Q: The target is a bacterial plastocyanin-like domain-containing protein, and the binder is an 85-residue minibinder. What catches my eye on the target is a methionine near the end of its chain, in the middle of the contact site. Here are both starting sequences.
Target: MSLYPQQSFELTQSLNQCGQVPIGAQFDGKKFSEVTGPIHFEKDERLRLILINDTMMEHPIHLHGMWMELENGQGELIPRKHTVNVKPGERVSALITADAEGSWAFHCHLLYHMDAGMFRVVQVS
Starting binder: QIYYRYAFYVDGKPFLVDENGNIHRIGPDGRVEPIARSKLSKSELKEIKERRKNAPKGRIEVYKLAKDGDETTYYITLREDNDNQ

Predicted starting complex, target first:
């Protein structure tokens, strides 16, 4: 908790545990009811993913081709993973260096959840 | 840029279908790559065809904060459409 921001950011994190995003974040893509666009990362870009589970089901999220280095609220452990479980209402922060060019699957690893549309493609270029 | 409309598992293997109806798979190295219909079994093709009839109810929404500061931050929100919600 020590690296987390001031009172207002802690309040925002509390709200985001329910799946909300900060004001000013811009939707990156088309409406997914019609078309699912790729998530574009620039080659070698350093980036932070804030995974927010706004569903009532746990989702093991899998990102191919790149390591996700978890930074959770405990700050002392940064394991490298391709799959990260996100519990209902949870937010999990992961650091990535987009060091592998290509099109990589990004999806829920549970069969019925991917079938239900829990997938995107990450394009690194 | 390729836009993907569907993804499903068929017999434990993941397949994706793009906006033009072309089929893709996750290759051995984890890359999304096209696969010719001739490389799929009849049962795989039938299942993919049937699954395409269903609109997905779940989604991964992506929100990007402007690049300002140390790192680019993406908010990745897992959501489900629910007829009761």
């Amino acid at each position: 908790m020590s690296l987390y921001p001031q009172q207002s950011f802690e309040l925002t994190q509390s709200l985001n545990q329910c799946g909300q995003v900060p004001i000013g974040a811009q939707f990156d893509g088309k409406k997914f009811s019609e078309v699912t666009g790729p998530i574009h990362f620039e080659k070698d870009e350093r980036l932070r993913l804030i995974l927010i589970n706004d569903t009532m089901m746990e989702h093991p999220i899998h990102l191919h081709g790149m390591w996700m280095e978890l930074e959770n609220g405990q700050g002392e452990l940064i394991p490298r993973k391709h799959t990260v479980n996100v519990k209902p209402g949870e937010r999990v922060s992961a650091l990535i260096t987009a060091d592998a060019e290509g099109s990589w699957a990004f999806h829920c690893h549970l069969l019925y959840h991917m079938d239900a549309g829990m997938f995107r493609v990450v394009q690194v270029s | 840029q390729i836009y993907y409309r569907y993804a499903f598992y068929v017999d434990g293997k993941p397949f994706l279908v793009d906006e033009n109806g072309n089929i893709h798979r996750i290759g051995p190295d984890g890359r999304v790559e096209p696969i010719a219909r001739s490389k799929l079994s009849k049962s795989e093709l039938k299942e993919i065809k049937e699954r395409r009839k269903n609109a997905p109810k779940g989604r991964i929404e992506v929100y990007k904060l402007a690049k300002d500061g140390d790192e680019t931050t993406y908010y990745i929100t897992l959501r489900e459409d629910n007829d009761n919600q």
What surrounds that methionine?

A: It is Met118, and in the starting model two binder residues rest against it: Ile60 on strand 5 and Leu78 on strand 6. Those strands run along the edges of target strands, pairing backbone to backbone, while charged binder side chains meet the target's Asp54, Asp115 and Arg48 around the site. Nothing here has been measured: the structures are modelled, and every statement about stronger or weaker binding is a prediction too.

Q: A basic question, then: what does Ile60Val/Lys64Glu do to affinity for the target?

A: It reduces it, by a large predicted margin. Ile60 starts out against the target's Phe106, Met118, Phe119 and Arg120, with its backbone hydrogen-bonded to Arg120. Lys64 pairs through its backbone with the target's Gln26. The variant cannot be placed on the target with any confidence, so its new contacts cannot be read. Valine is smaller than isoleucine and may fill the greasy spot less well, but Lys64Glu also reverses a charge, and the two changes are not separated. The starting design stays the running best.

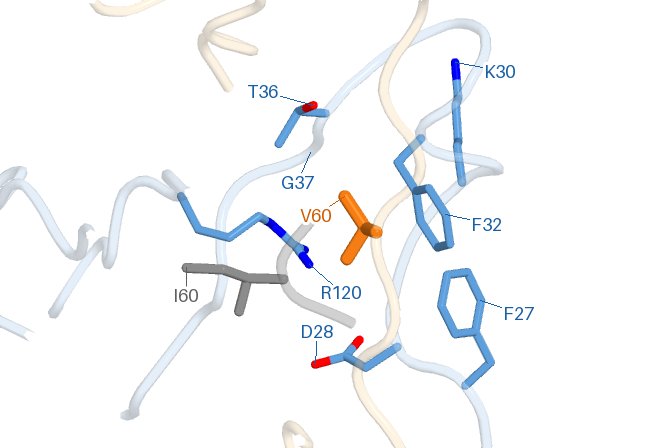
Ile60Val laid onto the earlier design's pose, near the target's Phe32, Thr36 and Arg120, with the old side chain gray, the new one orange and the target's residues blue. Throughout, dashed lines are the polar contacts of just the one model drawn; the text counts only contacts that most of the models share.

Q: Does Gly58Pro/Glu80Asn give this binder better affinity than the running best has?

A: No, the predicted affinity is far poorer. Gly58, on strand 5, pairs backbone to backbone with the target's Ala116, and Glu80, on strand 6, lies against the target's Thr55. Here too the model finds no trustworthy placement. Proline is rigid and lacks a backbone N–H, so it may disturb this strand, though Glu80Asn could share the blame. Neither change is kept.

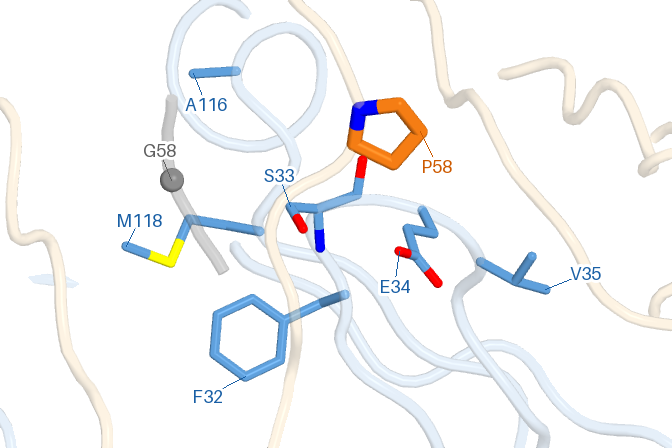
Gly58Pro laid onto the earlier design's pose, near the target's Val35, Ala116 and Met118.

Q: Sort Asp70Trp/Leu78Trp into one of three bins: stronger binder, weaker binder or no change.

A: Weaker binder, and much weaker by prediction. Leu78 touches the target's Asn53, His59, Ile61 and Met118, and its backbone pairs with Ile52 and Asp54. Trp78 still reaches Ile61 and Met118 and adds Leu51 and Phe106, but it gives up Asn53, His59 and the pairing with Asp54. Tryptophan is probably too bulky for a space that leucine fills. Residue 70 only grazes the target before and after. The starting design remains the running best.

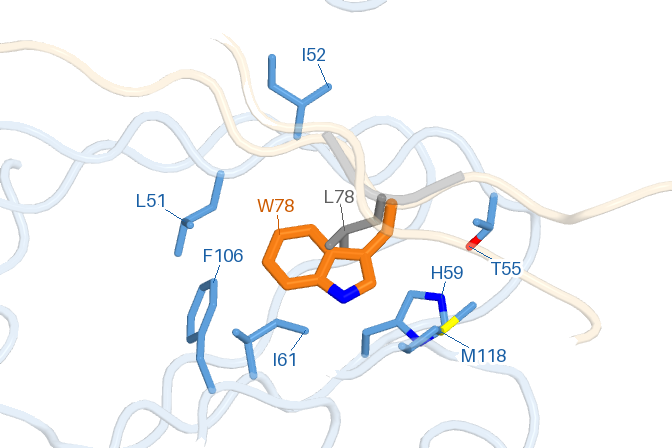
Leu78Trp beside the target's His59, Ile61, Phe106 and Met118.

Q: In what direction, if any, would Arg51Met/Arg79Met move binding?

A: Downward, a plain predicted loss. Arg51, on the helix, forms a salt bridge with the target's Asp115, and Arg79, on strand 6, forms one with Asp54. Met51 has no lasting contact, and Met79 only brushes Asp54, Thr55 and Met118. Methionine carries no charge, so it cannot replace either salt bridge, which probably explains the loss. The trial doesn't show which arginine matters more, and both stay.

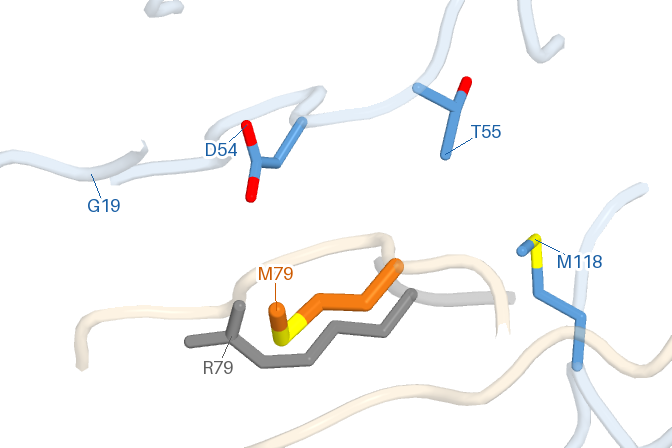
Arg79Met beside the target's Asp54, Thr55 and Met118.

Q: What does Gly58Tyr/Asp83Asn do to affinity?

A: It raises it, a plain predicted gain. Glycine has no side chain to offer. Tyr58 lies against the target's Thr55, His59, His113, Ala116 and Met118, and still pairs through its backbone with Ala116. The large aromatic ring probably covers surface that was left open. Residue 83 has no lasting contact either way, so the contacts point to Tyr58, although the two changes were not tested apart. Both are carried forward in the new running best.

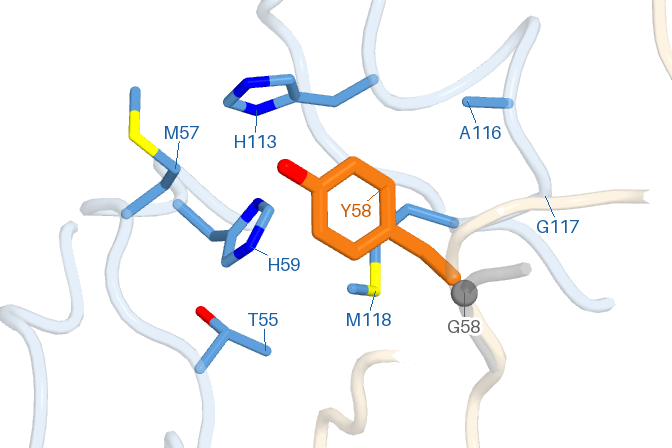
Gly58Tyr beside the target's Thr55, His59, His113 and Met118.

Q: Does Asp29Ser/Tyr74Arg give better affinity than this new running best has?

A: No, poorer predicted affinity, by a plain margin. Tyr74, on strand 6, sits against the target's Ile39, Phe41, Leu47 and Leu49, and its side chain hydrogen-bonds to the backbone of His40. Arg74 forms a salt bridge with the target's Glu45 and keeps the strand pairing, but of the four greasy neighbors it holds only Leu49. The new charge probably doesn't repay the lost hydrophobic contact. Asp29Ser, which only grazes the target, came along too, so the cause isn't isolated. The running best is unchanged.

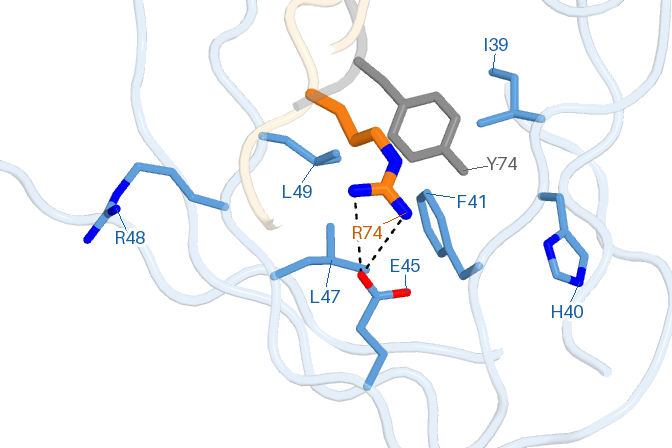
Tyr74Arg beside the target's Ile39, Phe41, Glu45 and Leu47.

Q: Which bin for Ile60Tyr/Thr72Arg: stronger, weaker or no change?

A: Weaker, by a large predicted margin. Tyr60 still touches Phe106, Met118, Phe119 and Arg120 on the target, but the backbone hydrogen bond to Arg120 is gone. Arg72 loses the side-chain hydrogen bond that Thr72 makes to the target's Glu45. Tyrosine is larger and more polar than isoleucine, so it may suit this spot less well, but Thr72Arg could account for part of the drop. Both changes are dropped.

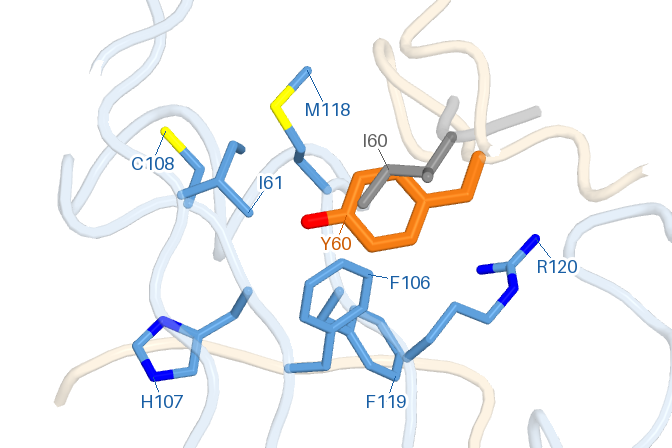
Ile60Tyr beside the target's Phe106, Met118, Phe119 and Arg120.

Q: In what direction would Arg31Ala/Glu61Gln move binding?

A: Downward, plainly, in the predictions. Arg31, on strand 4, hydrogen-bonds through its side chain to the backbone of the target's Glu101 and lies against Trp104. Ala31 keeps only the Trp104 contact, since alanine's side chain cannot hydrogen-bond. Gln61 rests on the target's Phe27 just as Glu61 did. The lost hydrogen bond is the likelier reason, though the changes were made together. The running best stands.

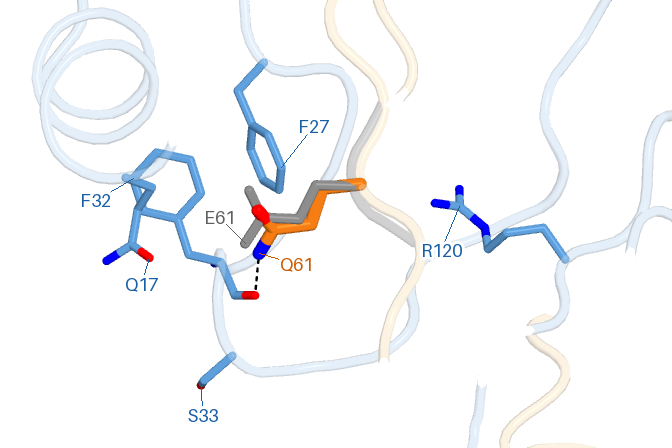
Glu61Gln beside the target's Phe27, Phe32 and Arg120.

Q: What does Tyr3Trp/Tyr74Phe do to affinity?

A: It leaves it about where it was, by prediction. Phe74 keeps Ile39, Phe41, Leu47 and Leu49 and loses only the side-chain hydrogen bond to the backbone of His40. Trp3, in a loop, reaches more of the target than Tyr3, adding Gly29, Lys30 and Pro38. The aromatic ring at 74 may therefore matter more than its hydroxyl, unless Trp3 is hiding a small loss. With no gain, neither is adopted.

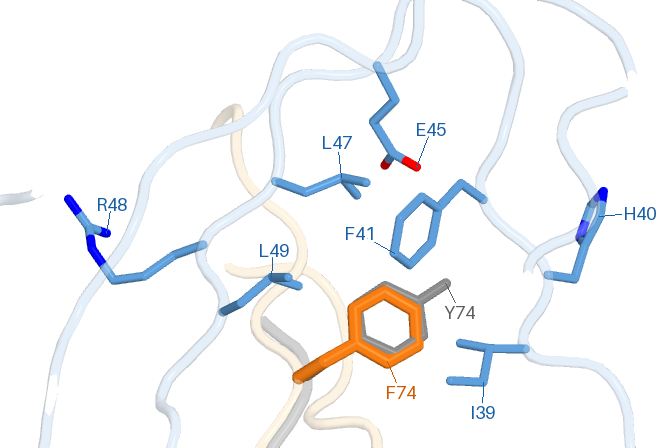
Tyr74Phe beside the target's Ile39, His40, Phe41 and Leu47.

Q: Does Arg59Tyr/Tyr63Arg improve on the running best?

A: No, the predicted affinity is about equal. Tyr63, on strand 5, touches the target's Val21, Gln26 and Phe27, while Arg63 holds nothing for long. Tyr59 gains a hydrogen bond to the target's Asp28 and a contact with Val35, but nearby backbone pairings with Asp28 and Gln26 disappear. The gains may offset the losses, though the contacts don't settle it. The running best keeps Arg59 and Tyr63.

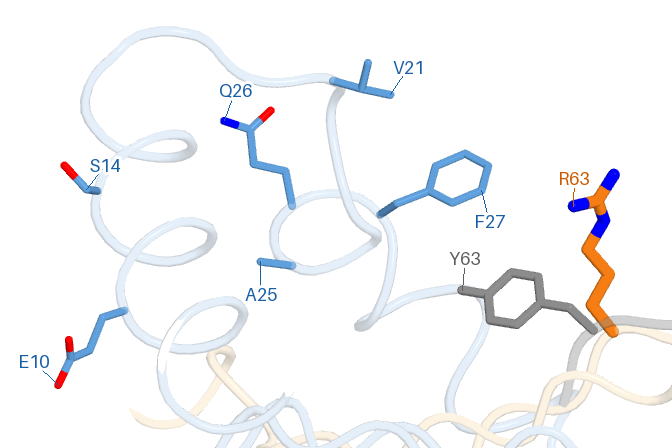
Tyr63Arg beside the target's Val21, Gln26 and Phe27.

Q: And the bin for Phe8His/Gly30Ala?

A: No change, by prediction. Phe8 only grazes the target's Met114 and Asp115, and His8 grazes Asp115. Residue 30 skims the area around His64 and Trp104 in both versions. With so little contact at either position, there is probably little to win or lose. Neither change is kept.

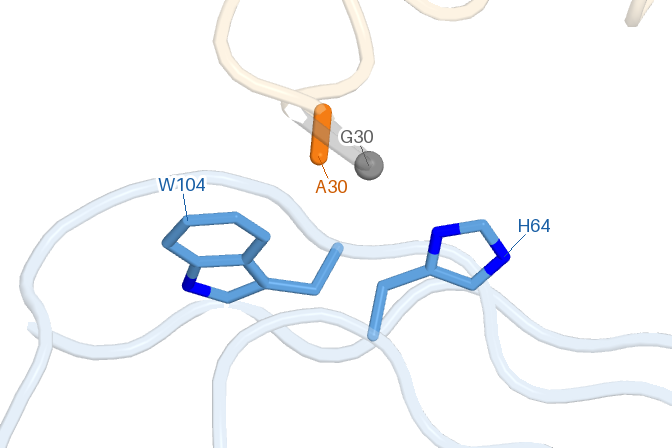
Gly30Ala beside the target's His64 and Trp104.

Q: In what direction would Phe8Tyr/Glu71Asp move binding?

A: No direction; it is predicted to stay put. Glu71 forms a salt bridge with the target's Arg48, whereas Asp71, with the same charge on a shorter side chain, only skims Arg46, Arg48 and Leu95. Tyr8 touches as lightly as Phe8 did. Tyr4 gains backbone hydrogen bonding with the target's Thr36, which may compensate. The running best is unchanged.

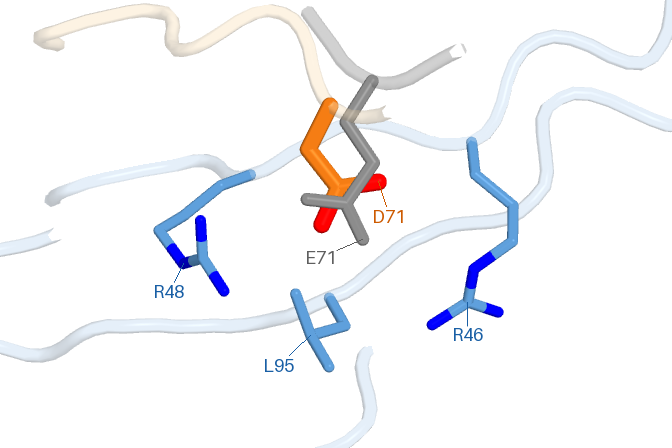
Glu71Asp beside the target's Arg46, Arg48 and Leu95.

Q: What does Val32Met/Tyr74Arg do to affinity?

A: It reduces it, by a large predicted margin. Met32, on strand 4, keeps all of Val32's contacts: Ser103, Trp104, Ala105 and Val121. Arg74 again finds the target's Glu45 but loses Ile39, Phe41, Leu47 and Leu49. The whole pose shifts, and Tyr58 lets go of Thr55 and His59. Putting a charge where a ring sat among greasy residues is the likelier problem, but Val32Met isn't cleared. Both are dropped.

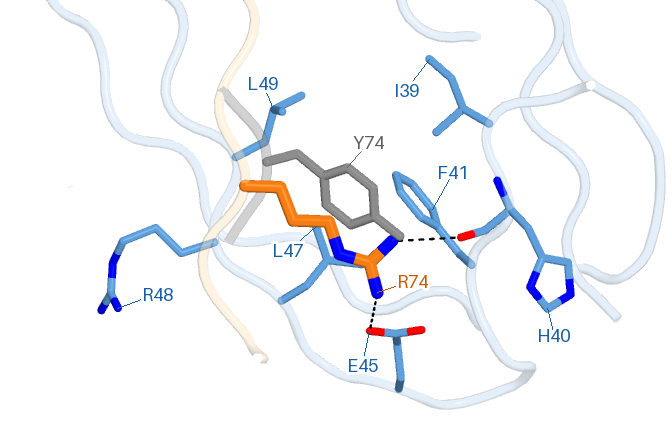
Tyr74Arg beside the target's Phe41, Glu45, Leu47 and Leu49.

Q: Does Val62Leu/Thr77Val give better affinity than the running best has?

A: No, about equal, by prediction. Leu62 keeps Val62's contacts with the target's Asp28 and Ile39, including the backbone pairing with Asp28. Val77 now rests on Ile52, which Thr77 only brushed. These are modest swaps in size and polarity, which may be why little moves. The running best stays as it was.

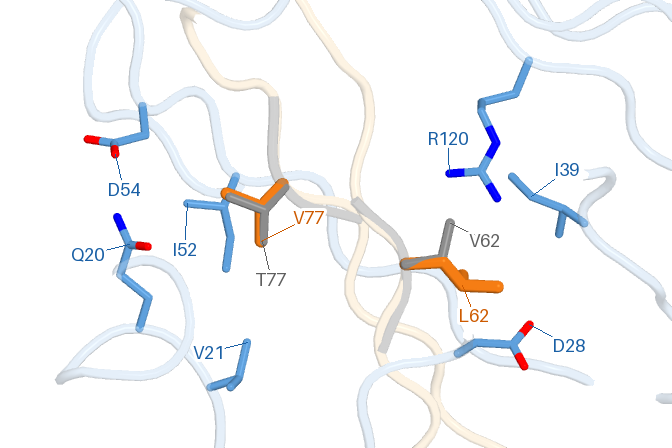
Val62Leu and Thr77Val beside the target's Asp28, Ile39 and Ile52.

Q: Which bin for Lys57Asn/Tyr74Leu?

A: Weaker binder, much weaker by prediction. Leu74 still touches Ile39, Phe41 and Leu49, but loses Leu47 and the hydrogen bond to the backbone of His40. Asn57 keeps the backbone pairing with the target's Ala116 without the side-chain contact Lys57 had there. Leucine is greasy but not aromatic, so the missing ring may be what hurts, although Lys57Asn may contribute. Neither is carried forward.

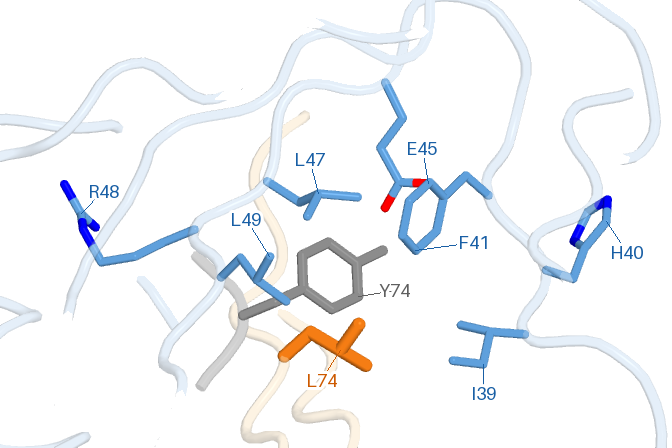
Tyr74Leu beside the target's Ile39, His40, Phe41 and Leu47.

Q: In what direction would Tyr6Lys/Leu16Thr move binding?

A: Upward, a plain predicted gain. Tyr6 only brushed the target's Phe119, while Lys6 lies against Asp115, where opposite charges should attract. Thr16 still rests on Phe119, as Leu16 did. Next door, Ala7 gains backbone pairing with Met114 and Asp115. The two changes can't be credited separately. Both join Tyr58 and Asn83 in the running best.

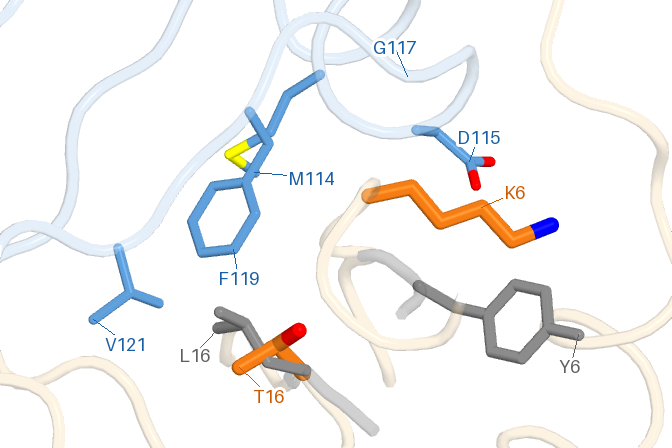
Tyr6Lys and Leu16Thr beside the target's Met114, Asp115 and Phe119.

Q: What does Tyr75Leu/Arg79His do to affinity?

A: It leaves it about the same, by prediction. Leu75 trades the target's Val21 and Pro22 for Phe27, Phe32 and Ile52, and keeps Ile50. His79 replaces the salt bridge to Asp54 with a hydrogen bond. Histidine is polar enough to keep hold of Asp54, which may help explain why little is lost. Neither change is adopted.

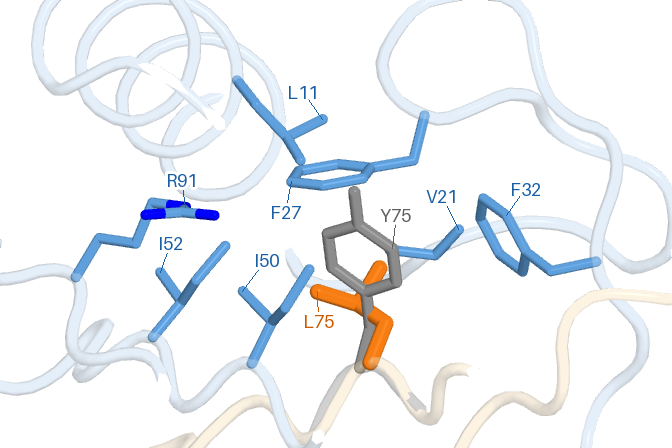
Tyr75Leu beside the target's Val21, Phe27, Phe32 and Ile50.

Q: Which design comes out on top?

A: The one carrying Tyr6Lys, Leu16Thr, Gly58Tyr and Asp83Asn, predicted to bind better than the starting design.
Final binder: QIYYRKAFYVDGKPFTVDENGNIHRIGPDGRVEPIARSKLSKSELKEIKERRKNAPKYRIEVYKLAKDGDETTYYITLREDNNNQ

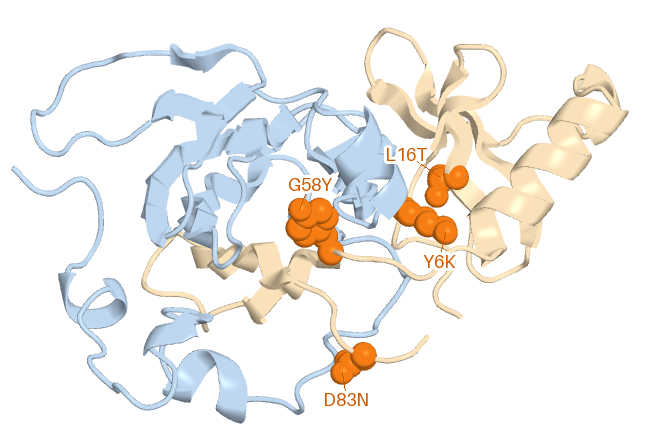
The whole final complex, with the target pale blue, the binder pale orange and the side chains that differ from the start as orange spheres.

Q: So what does this target want from a binder?

A: The predictions favor greasy side chains of the right size at the center: isoleucine at 60 and leucine at 78, near Met118. Both replacements tried at 60 and the tryptophan at 78 fared far worse, always with a second change present. Position 74 seems to want an aromatic ring: phenylalanine held level, while arginine and leucine lost ground, again in company. At 58, tyrosine looks favorable and proline is best avoided.

Around that core, the predictions favor matching charge and polarity: lysine at 6 and arginine at 51 near Asp115, arginine or perhaps histidine at 79 for Asp54, and arginine at 31 for the backbone of Glu101. Avoid putting uncharged methionine at both 51 and 79. Keep the strand pairing along the target's Arg48 to Asp54. Positions 3, 8, 30, 62, 63, 71, 75 and 77 look more forgiving, at least for the paired changes tried.